# Nanobody substitutions against hypoxia-inducible factor-proline dioxygenase

Target, hypoxia-inducible factor-proline dioxygenase: MVACYPGNGTGYVRHVDNPNGDGRCVTCIYYLNKDWDAKVSGGILRIFPEGKAQFADIEPKFDRLLFFWSDRRNPHEVQPAYATRYAITVWYFDADERAKAKEKYLTGEKGVRVELNKPNLVNKDV

Starting nanobody, numbered sequentially along the chain: EVQLVESGGGVVQPGRSLRLSCAASGFTIRYDFMHWVRQAPGKGLEWIGNIFLFGITLYNPSLKSLVTISRDDSTNTLYLQMNSLRAEDTAIYYCARASGFFVRDGGGVSLAYWGKGTLVTVSS

This is the structural model for those sequences.
């Protein structure tokens, strides 16, 4: 996924990319923002690894790759950004988990057709 | 206590192959990002590659044809296979761990725990 995030002071609240077994195992983010100064423009990704008391702050710097486990091991947030922030997000999938997620989705809720509402490529980027 | 112990270094002739081992304890390597890094005499650190998930490997493009990273989850051991060794492959080779996440950029790779390294000397 290639994304352009407006720098209007918005961020992303603390979340987990794959909390419920959608098949995503590793999140990979490639940042494209030349000369980014987080003191001025914000947009820091703050990650809270499971079992750690401390967090880590990752600036969205040009030519930076960030890899993290997509599940509940890595809750993270994006702090408010005040400049346009560019990123490419790629997910690695567990084939078995992904197949089970598709089977559950296709068999659906009893008696209710579920609209396609969350392809793995249109999730929010963080 | 987290420990990484590299072994298998030594003096080898050019053109030979060598397999390095990294015995890990205090954590399960299957659930982390495991890396190999080397440092040639008088040079900076050079990232070789990593392994994660069910055996997905990423390599430094300049080394991809020369190395293979693997692991044995039953013995909690990481391996680096090096082929067709050259004098320029002389270096201290480090096993390293990134727990939860890691970052790679032009400034290198940020890794939380390192072994002591094992010296490989490629010499006639």
């Amino acid at each position: 996924m290639v994304a352009c995030y407006p720098g209007n002071g918005t961020g992303y609240v603390r979340h987990v990319d794959n909390p419920n077994g959608d098949g995503r195992c590793v999140t990979c983010i490639y940042y494209l923002n030349k000369d980014w100064d987080a003191k001025v423009s914000g947009g820091i990704l703050r990650i809270f690894p499971e079992g750690k008391a401390q967090f880590a702050d990752i600036e969205p710097k040009f030519d930076r790759l960030l890899f993290f486990w997509s599940d509940r091991r890595n809750p993270h947030e994006v702090q408010p950004a005040y400049a346009t922030r560019y990123a490419i997000t790629v997910w690695y999938f567990d084939a078995d988990e992904r197949a089970k997620a598709k089977e559950k989705y296709l068999t659906g809720e009893k008696g209710v057709r579920v609209e396609l509402n969350k392809p793995n490529l249109v999730n929010k980027d963080v | 206590e987290v420990q990484l112990v590299e072994s298998g270094g030594g003096v080898v002739q050019p053109g030979r192959s060598l397999r390095l081992s990294c015995a890990a304890s205090g954590f399960t390597i299957r659930y982390d990002f495991m890396h190999w890094v080397r440092q040639a005499p008088g040079k900076g650190l050079e990232w070789i590659g990593n392994i994660f998930l069910f055996g997905i490997t990423l390599y430094n493009p300049s080394l991809k044809s020369l190395v293979t990273i693997s692991r044995d989850d039953s013995t909690n051991t990481l391996y680096l296979q090096m082929n067709s060794l050259r004098a320029e492959d002389t270096a201290i080779y480090y096993c390293a761990r990134a727990s939860g996440f890691f970052v790679r950029d032009g400034g290198g790779v940020s890794l939380a725990y390192w072994g002591k390294g094992t010296l490989v000397t490629v010499s006639s």

All structures and effects on binding described here come from computation, not experiment.

## G100N

G100N, in the binder's CDR3, raises predicted affinity. Gly100 hydrogen-bonds through its backbone to target Trp69 and Asn74. Asn100 keeps those bonds, while its side chain rests against target Pro49 and bonds to Asn74 and the backbone of Arg73. Nearby, binder Ser99 gains a backbone bond to Trp69, and binder Phe101 loses contact with Pro49. The amide probably helps by reaching polar loop groups that glycine cannot. This mutant becomes the current lead.

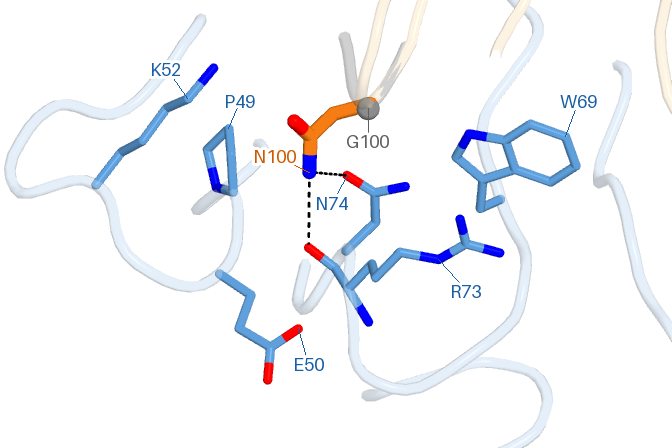
G100N beside target Pro49, Trp69, Arg73 and Asn74, with the old residue gray, the new one orange and the target blue. In every panel, a dashed line is a polar contact in that particular model; the description keeps to bonds found in a majority of the models.

## N100I and G106R

With N100I and G106R, predicted binding is much weaker, and the lead stays. The mutant cannot be placed reliably on the target, so its contacts are unknown. Isoleucine lacks the amide that bonds to target Arg73 and Asn74, and arginine adds bulk and charge where Gly106 only grazes target Asp63. Either could be responsible.

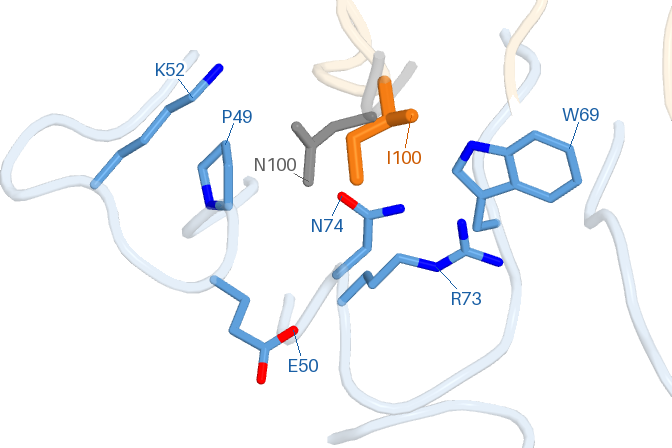
N100I laid onto the lead's pose, near target Pro49, Arg73 and Asn74.

## Y31D and R104L

The modelled interaction gets stronger with Y31D and R104L. In CDR1, Asp31 makes the same backbone hydrogen bond to target Arg73 as Tyr31. In CDR3, Leu104 retains the backbone pairing with target Leu65 and adds side-chain packing against it, which Arg104 lacks in the current lead. A nonpolar side chain plausibly suits that neighbor, although this mutant does not separate the two substitutions. Both are carried forward.

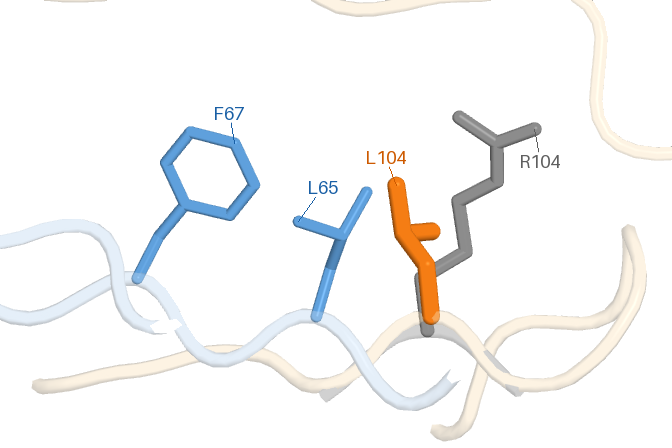
R104L beside target Leu65 and Phe67.

## L58D and L104V

Combining L58D with L104V lowers predicted affinity sharply, and neither is kept. No dependable bound structure emerges. In the lead, CDR2 Leu58 lies against target Phe67, and Leu104 against target Leu65. Aspartate would put a charge beside an aromatic ring and valine would shorten the reach toward Leu65, so both may erode this hydrophobic patch.

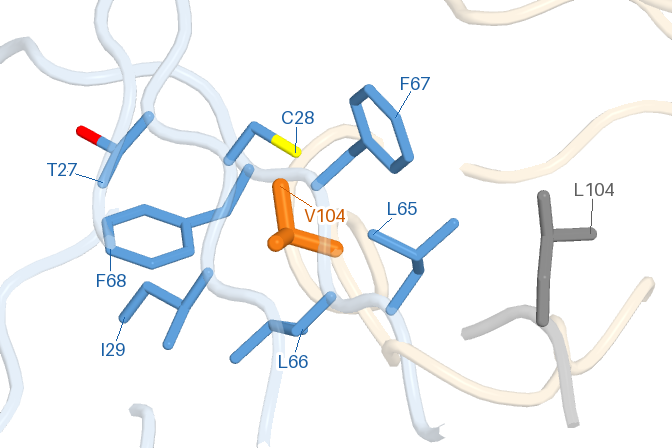
L104V laid onto the lead's pose, near target Leu65, Leu66 and Phe67.

## I29L

I29L leaves predicted binding about the same. Neither isoleucine nor leucine makes a lasting target contact at this CDR1 position, which fits a neutral exchange of similar side chains. The current lead keeps Ile29.

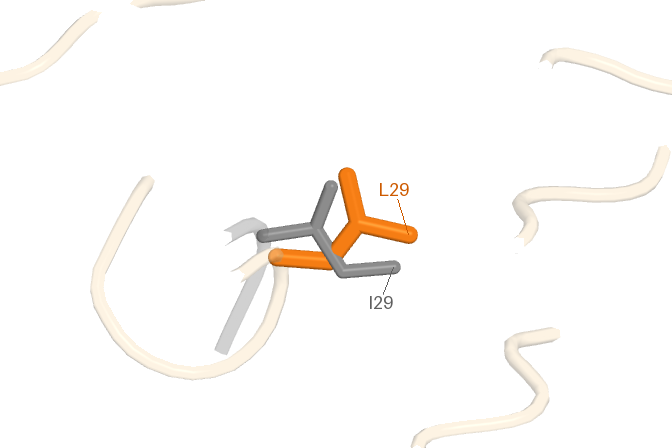
I29L, with no target residue close enough to be drawn.

## S99E and G108N

Predicted binding is stronger with S99E and G108N, both in CDR3. Glu99 preserves the backbone hydrogen bond that serine makes to target Trp69 and adds a salt bridge to Lys52, in a target loop. Position 108 has no persistent contact as either glycine or asparagine. The charge pair is the likelier explanation, but it is not tested alone. Both substitutions enter the current lead.

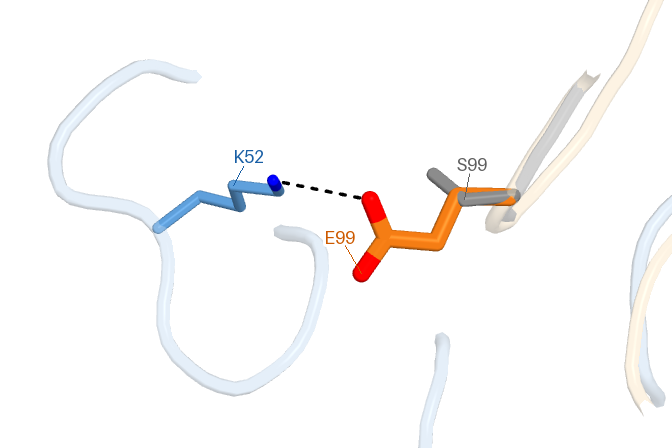
S99E beside target Lys52.

## N100G

The reversion N100G weakens the modelled interaction. Glycine holds the backbone bonds to target Trp69 and Asn74 but gives up the Pro49 packing and the side-chain bonds to Arg73 and Asn74. The asparagine side chain thus appears to matter even with Glu99 next to it, and it stays in the lead.

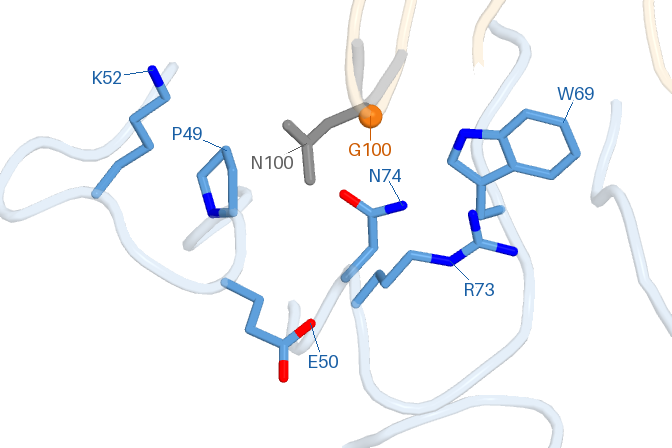
N100G near target Pro49, Trp69, Arg73 and Asn74.

## N100G and L104V

Predicted affinity is far lower when N100G is paired with L104V, so the lead is unchanged. Gly100 again loses the asparagine's side-chain contacts. Val104 still pairs with the backbone of target Leu65 but no longer packs against that residue, and binder Glu99 loses its bond to target Trp69. The drop exceeds that of N100G alone, suggesting that the shorter, beta-branched valine has a cost of its own.

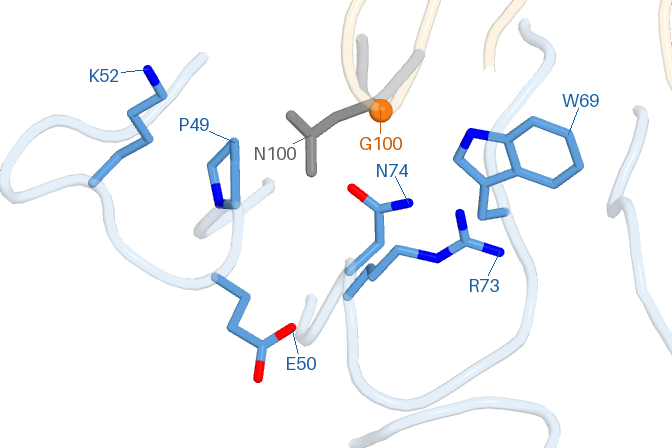
N100G with target Pro49, Lys52, Trp69 and Asn74.

## L53G and D105E

Together, L53G and D105E make little difference to predicted affinity and are not adopted. CDR2 Leu53 sits against target Cys25, Val26 and Trp69, whereas Gly53 only brushes Trp69. Glu105 reproduces the packing and salt bridge of Asp105 with target Arg64. Binder Phe101 and Val103 both lose contact with target Ile58. The contacts do not explain why this lost packing has so little effect.

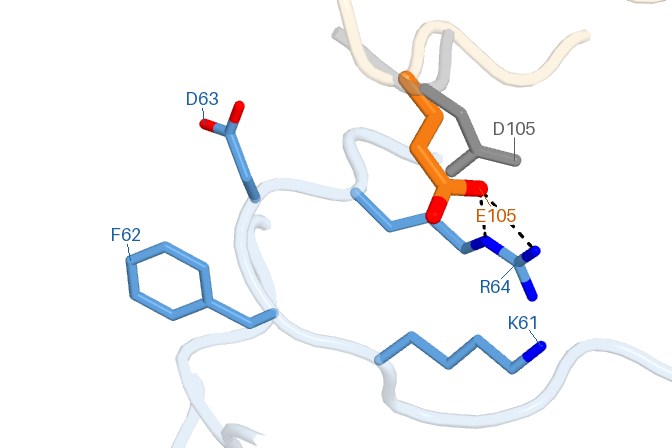
D105E beside target Asp63 and Arg64.

## V103T and L104F

The mutant carrying V103T and L104F has weaker predicted binding and is set aside. Thr103 keeps the valine's contacts with target Ile58 and Arg64 and adds Leu66. Phe104 keeps the leucine's backbone bond and packing with target Leu65 and also reaches Phe67. The added contacts do not account for the decline. A hydroxyl in mostly nonpolar surroundings, or an awkward fit of the larger ring, might outweigh them.

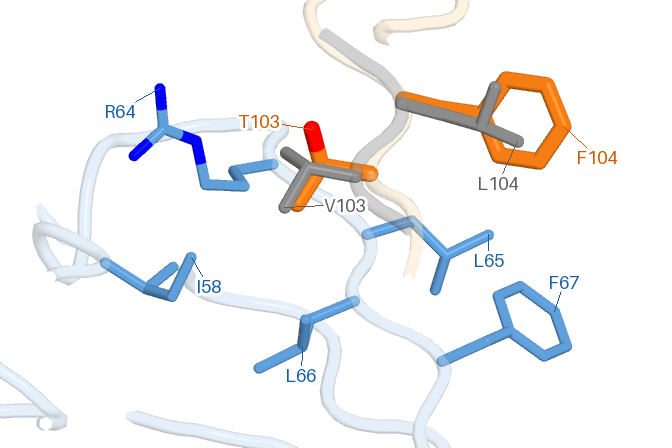
V103T and L104F with target Ile58, Arg64, Leu65, Leu66 and Phe67.

## D32L and N100E

D32L with N100E makes the modelled interaction much weaker, and the lead stands. CDR1 position 32 has only marginal contact with target Trp69 before and after. Glu100 keeps the backbone bonds and packing against target Pro49, which binder Phe101 now also touches. It gains a salt bridge to target Lys52 but loses the side-chain bonds to Arg73 and Asn74. A carboxylate cannot donate hydrogen bonds as the amide does, and it may compete with binder Glu99 for Lys52. A cost from D32L is also possible.

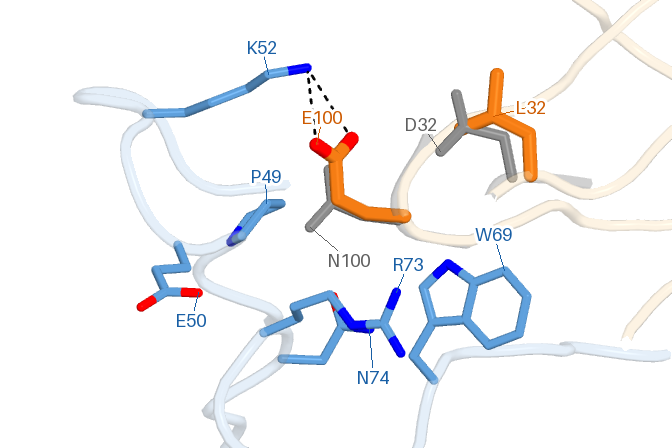
N100E and D32L with target Lys52, Trp69, Arg73 and Asn74.

## D31Y and N100G

Restoring two starting residues through D31Y and N100G gives far lower predicted affinity, and neither is retained. Gly100 sheds the side-chain contacts with target Pro49, Arg73 and Asn74, and binder Phe101 loses target Ile58. Position 31 only skims target Trp69 and Arg73, whether aspartate or tyrosine. The loss is larger than for N100G alone, which suggests that Asp31 is useful, though its direct contacts do not show why.

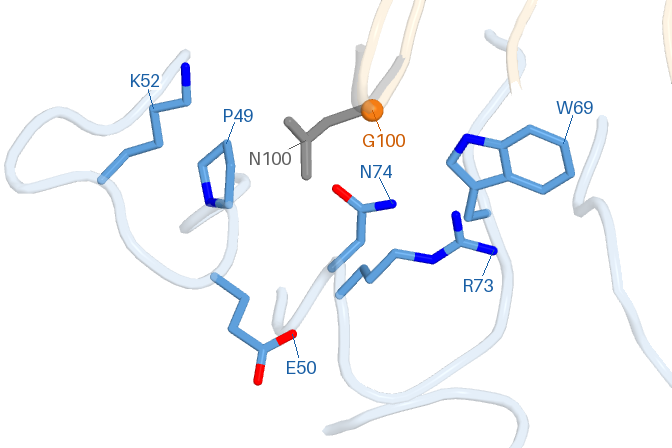
N100G alongside target Pro49, Arg73 and Asn74.

## L53M and F101E

Predicted binding weakens greatly with L53M and F101E, so both are dropped. The mutant's placement is too uncertain to assign contacts. In the lead, Phe101 sits among target Ile47, Ala56, Ile58, Leu66 and Phe68, a hydrophobic pocket where burying glutamate should be costly. That seems a likelier cause than the milder swap of Leu53 for methionine beside target Cys25, Val26 and Trp69, but neither is isolated.

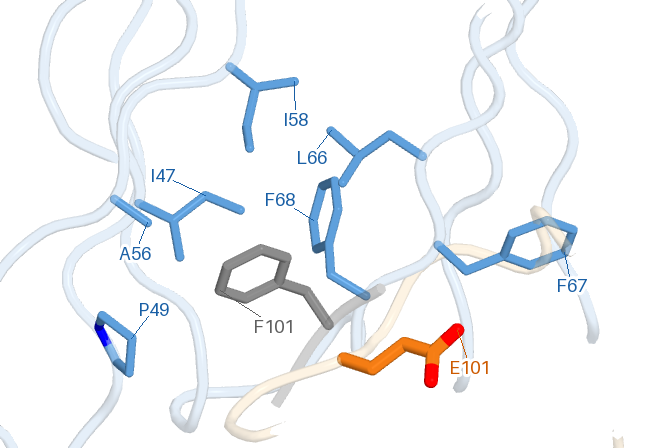
F101E laid onto the lead's pose, among target Ile47, Ala56, Ile58, Leu66 and Phe68.

## N100G and S110T

N100G plus S110T lowers predicted affinity, leaving the current lead in place. Gly100 is reduced to its backbone bonds with target Trp69 and Asn74, while binder Phe101 picks up contact with target Pro49. Neither serine nor threonine at CDR3 position 110 engages the target consistently. The result resembles N100G alone, so the missing amide probably explains it.

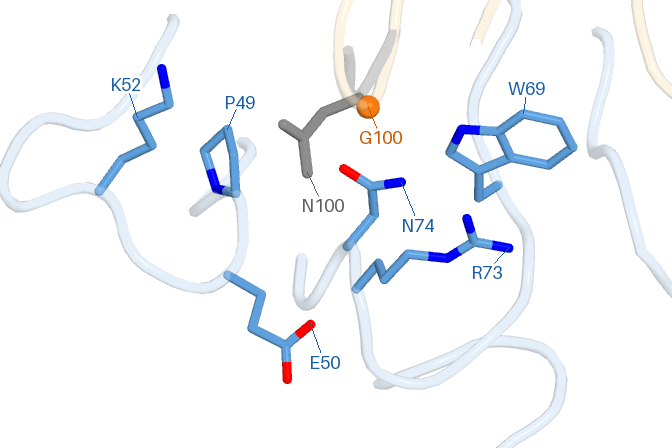
N100G near target Pro49, Glu50, Trp69 and Asn74.

## F33Y and L104E

With F33Y and L104E, the modelled interaction is much weaker, and neither goes forward. The prediction does not settle on a trustworthy binding mode. In the lead, CDR1 Phe33 nestles against target Val26, Phe68 and Trp69, where an extra hydroxyl may fit poorly. Glutamate at 104 would replace the leucine's nonpolar contact with target Leu65 with a charge. Their separate effects are unknown.

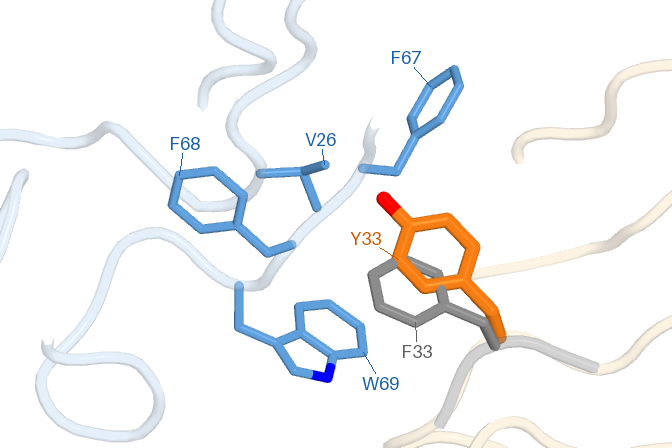
F33Y laid onto the lead's pose, beside target Val26, Phe67, Phe68 and Trp69.

## N100G and V103T

Predicted binding is weaker for N100G with V103T, and the lead is retained. Gly100 lacks the side-chain contacts with target Pro49, Arg73 and Asn74. Thr103 touches target Leu66 in addition to the valine's partners, Ile58 and Arg64. The outcome is comparable to N100G alone, so threonine offers no evident compensation.

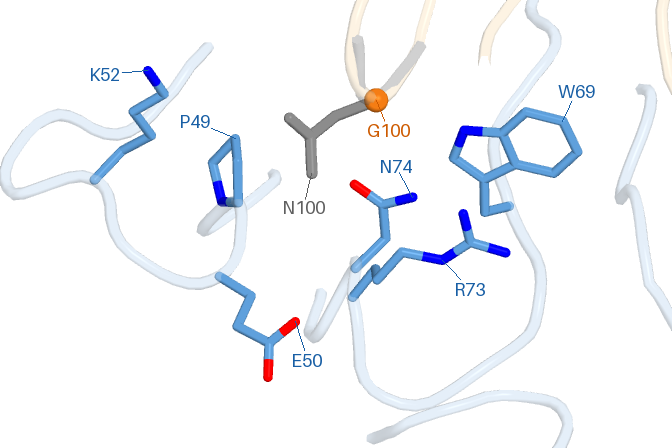
N100G with target Pro49, Trp69, Arg73 and Asn74.

## Y31D, S99E, G100N, R104L and G108N together

The best design carries these five substitutions. Its predicted affinity is far higher than that of the starting nanobody, and its interface is modelled with moderate confidence.

Final sequence: EVQLVESGGGVVQPGRSLRLSCAASGFTIRDDFMHWVRQAPGKGLEWIGNIFLFGITLYNPSLKSLVTISRDDSTNTLYLQMNSLRAEDTAIYYCARAENFFVLDGGNVSLAYWGKGTLVTVSS

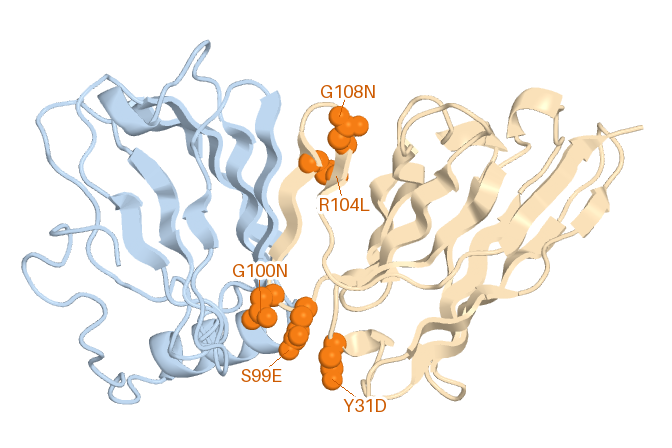
The final complex, with the target pale blue, the binder pale orange and the side chains that differ from the start as orange spheres.

## What the target wants from a binder

The predictions favor a CDR3 whose backbone, at positions 100, 102 and 104, pairs with target Trp69, Phe67 and Leu65. Asparagine is the preferred residue among those tried at 100, probably because its amide bonds to target Arg73 and Asn74. The best model has Phe101 in the hydrophobic pocket, followed by nonpolar Phe102, Val103 and Leu104. Acidic residues at 99 and 105 flank this stretch and meet target Lys52 and Arg64.

Outside CDR3, binder Phe33, Phe52, Leu53, Ile56 and Leu58 cover the surface around target Val26, Phe67, Trp69 and Tyr92. Position 53 appears tolerant, and aspartate seems preferable to tyrosine at 31.

The predictions argue most directly against removing the Asn100 side chain. On the evidence of paired substitutions, they also disfavor valine at 104 and acidic residues at the hydrophobic positions 58, 101 and 104. An added contact or salt bridge does not by itself ensure stronger predicted binding.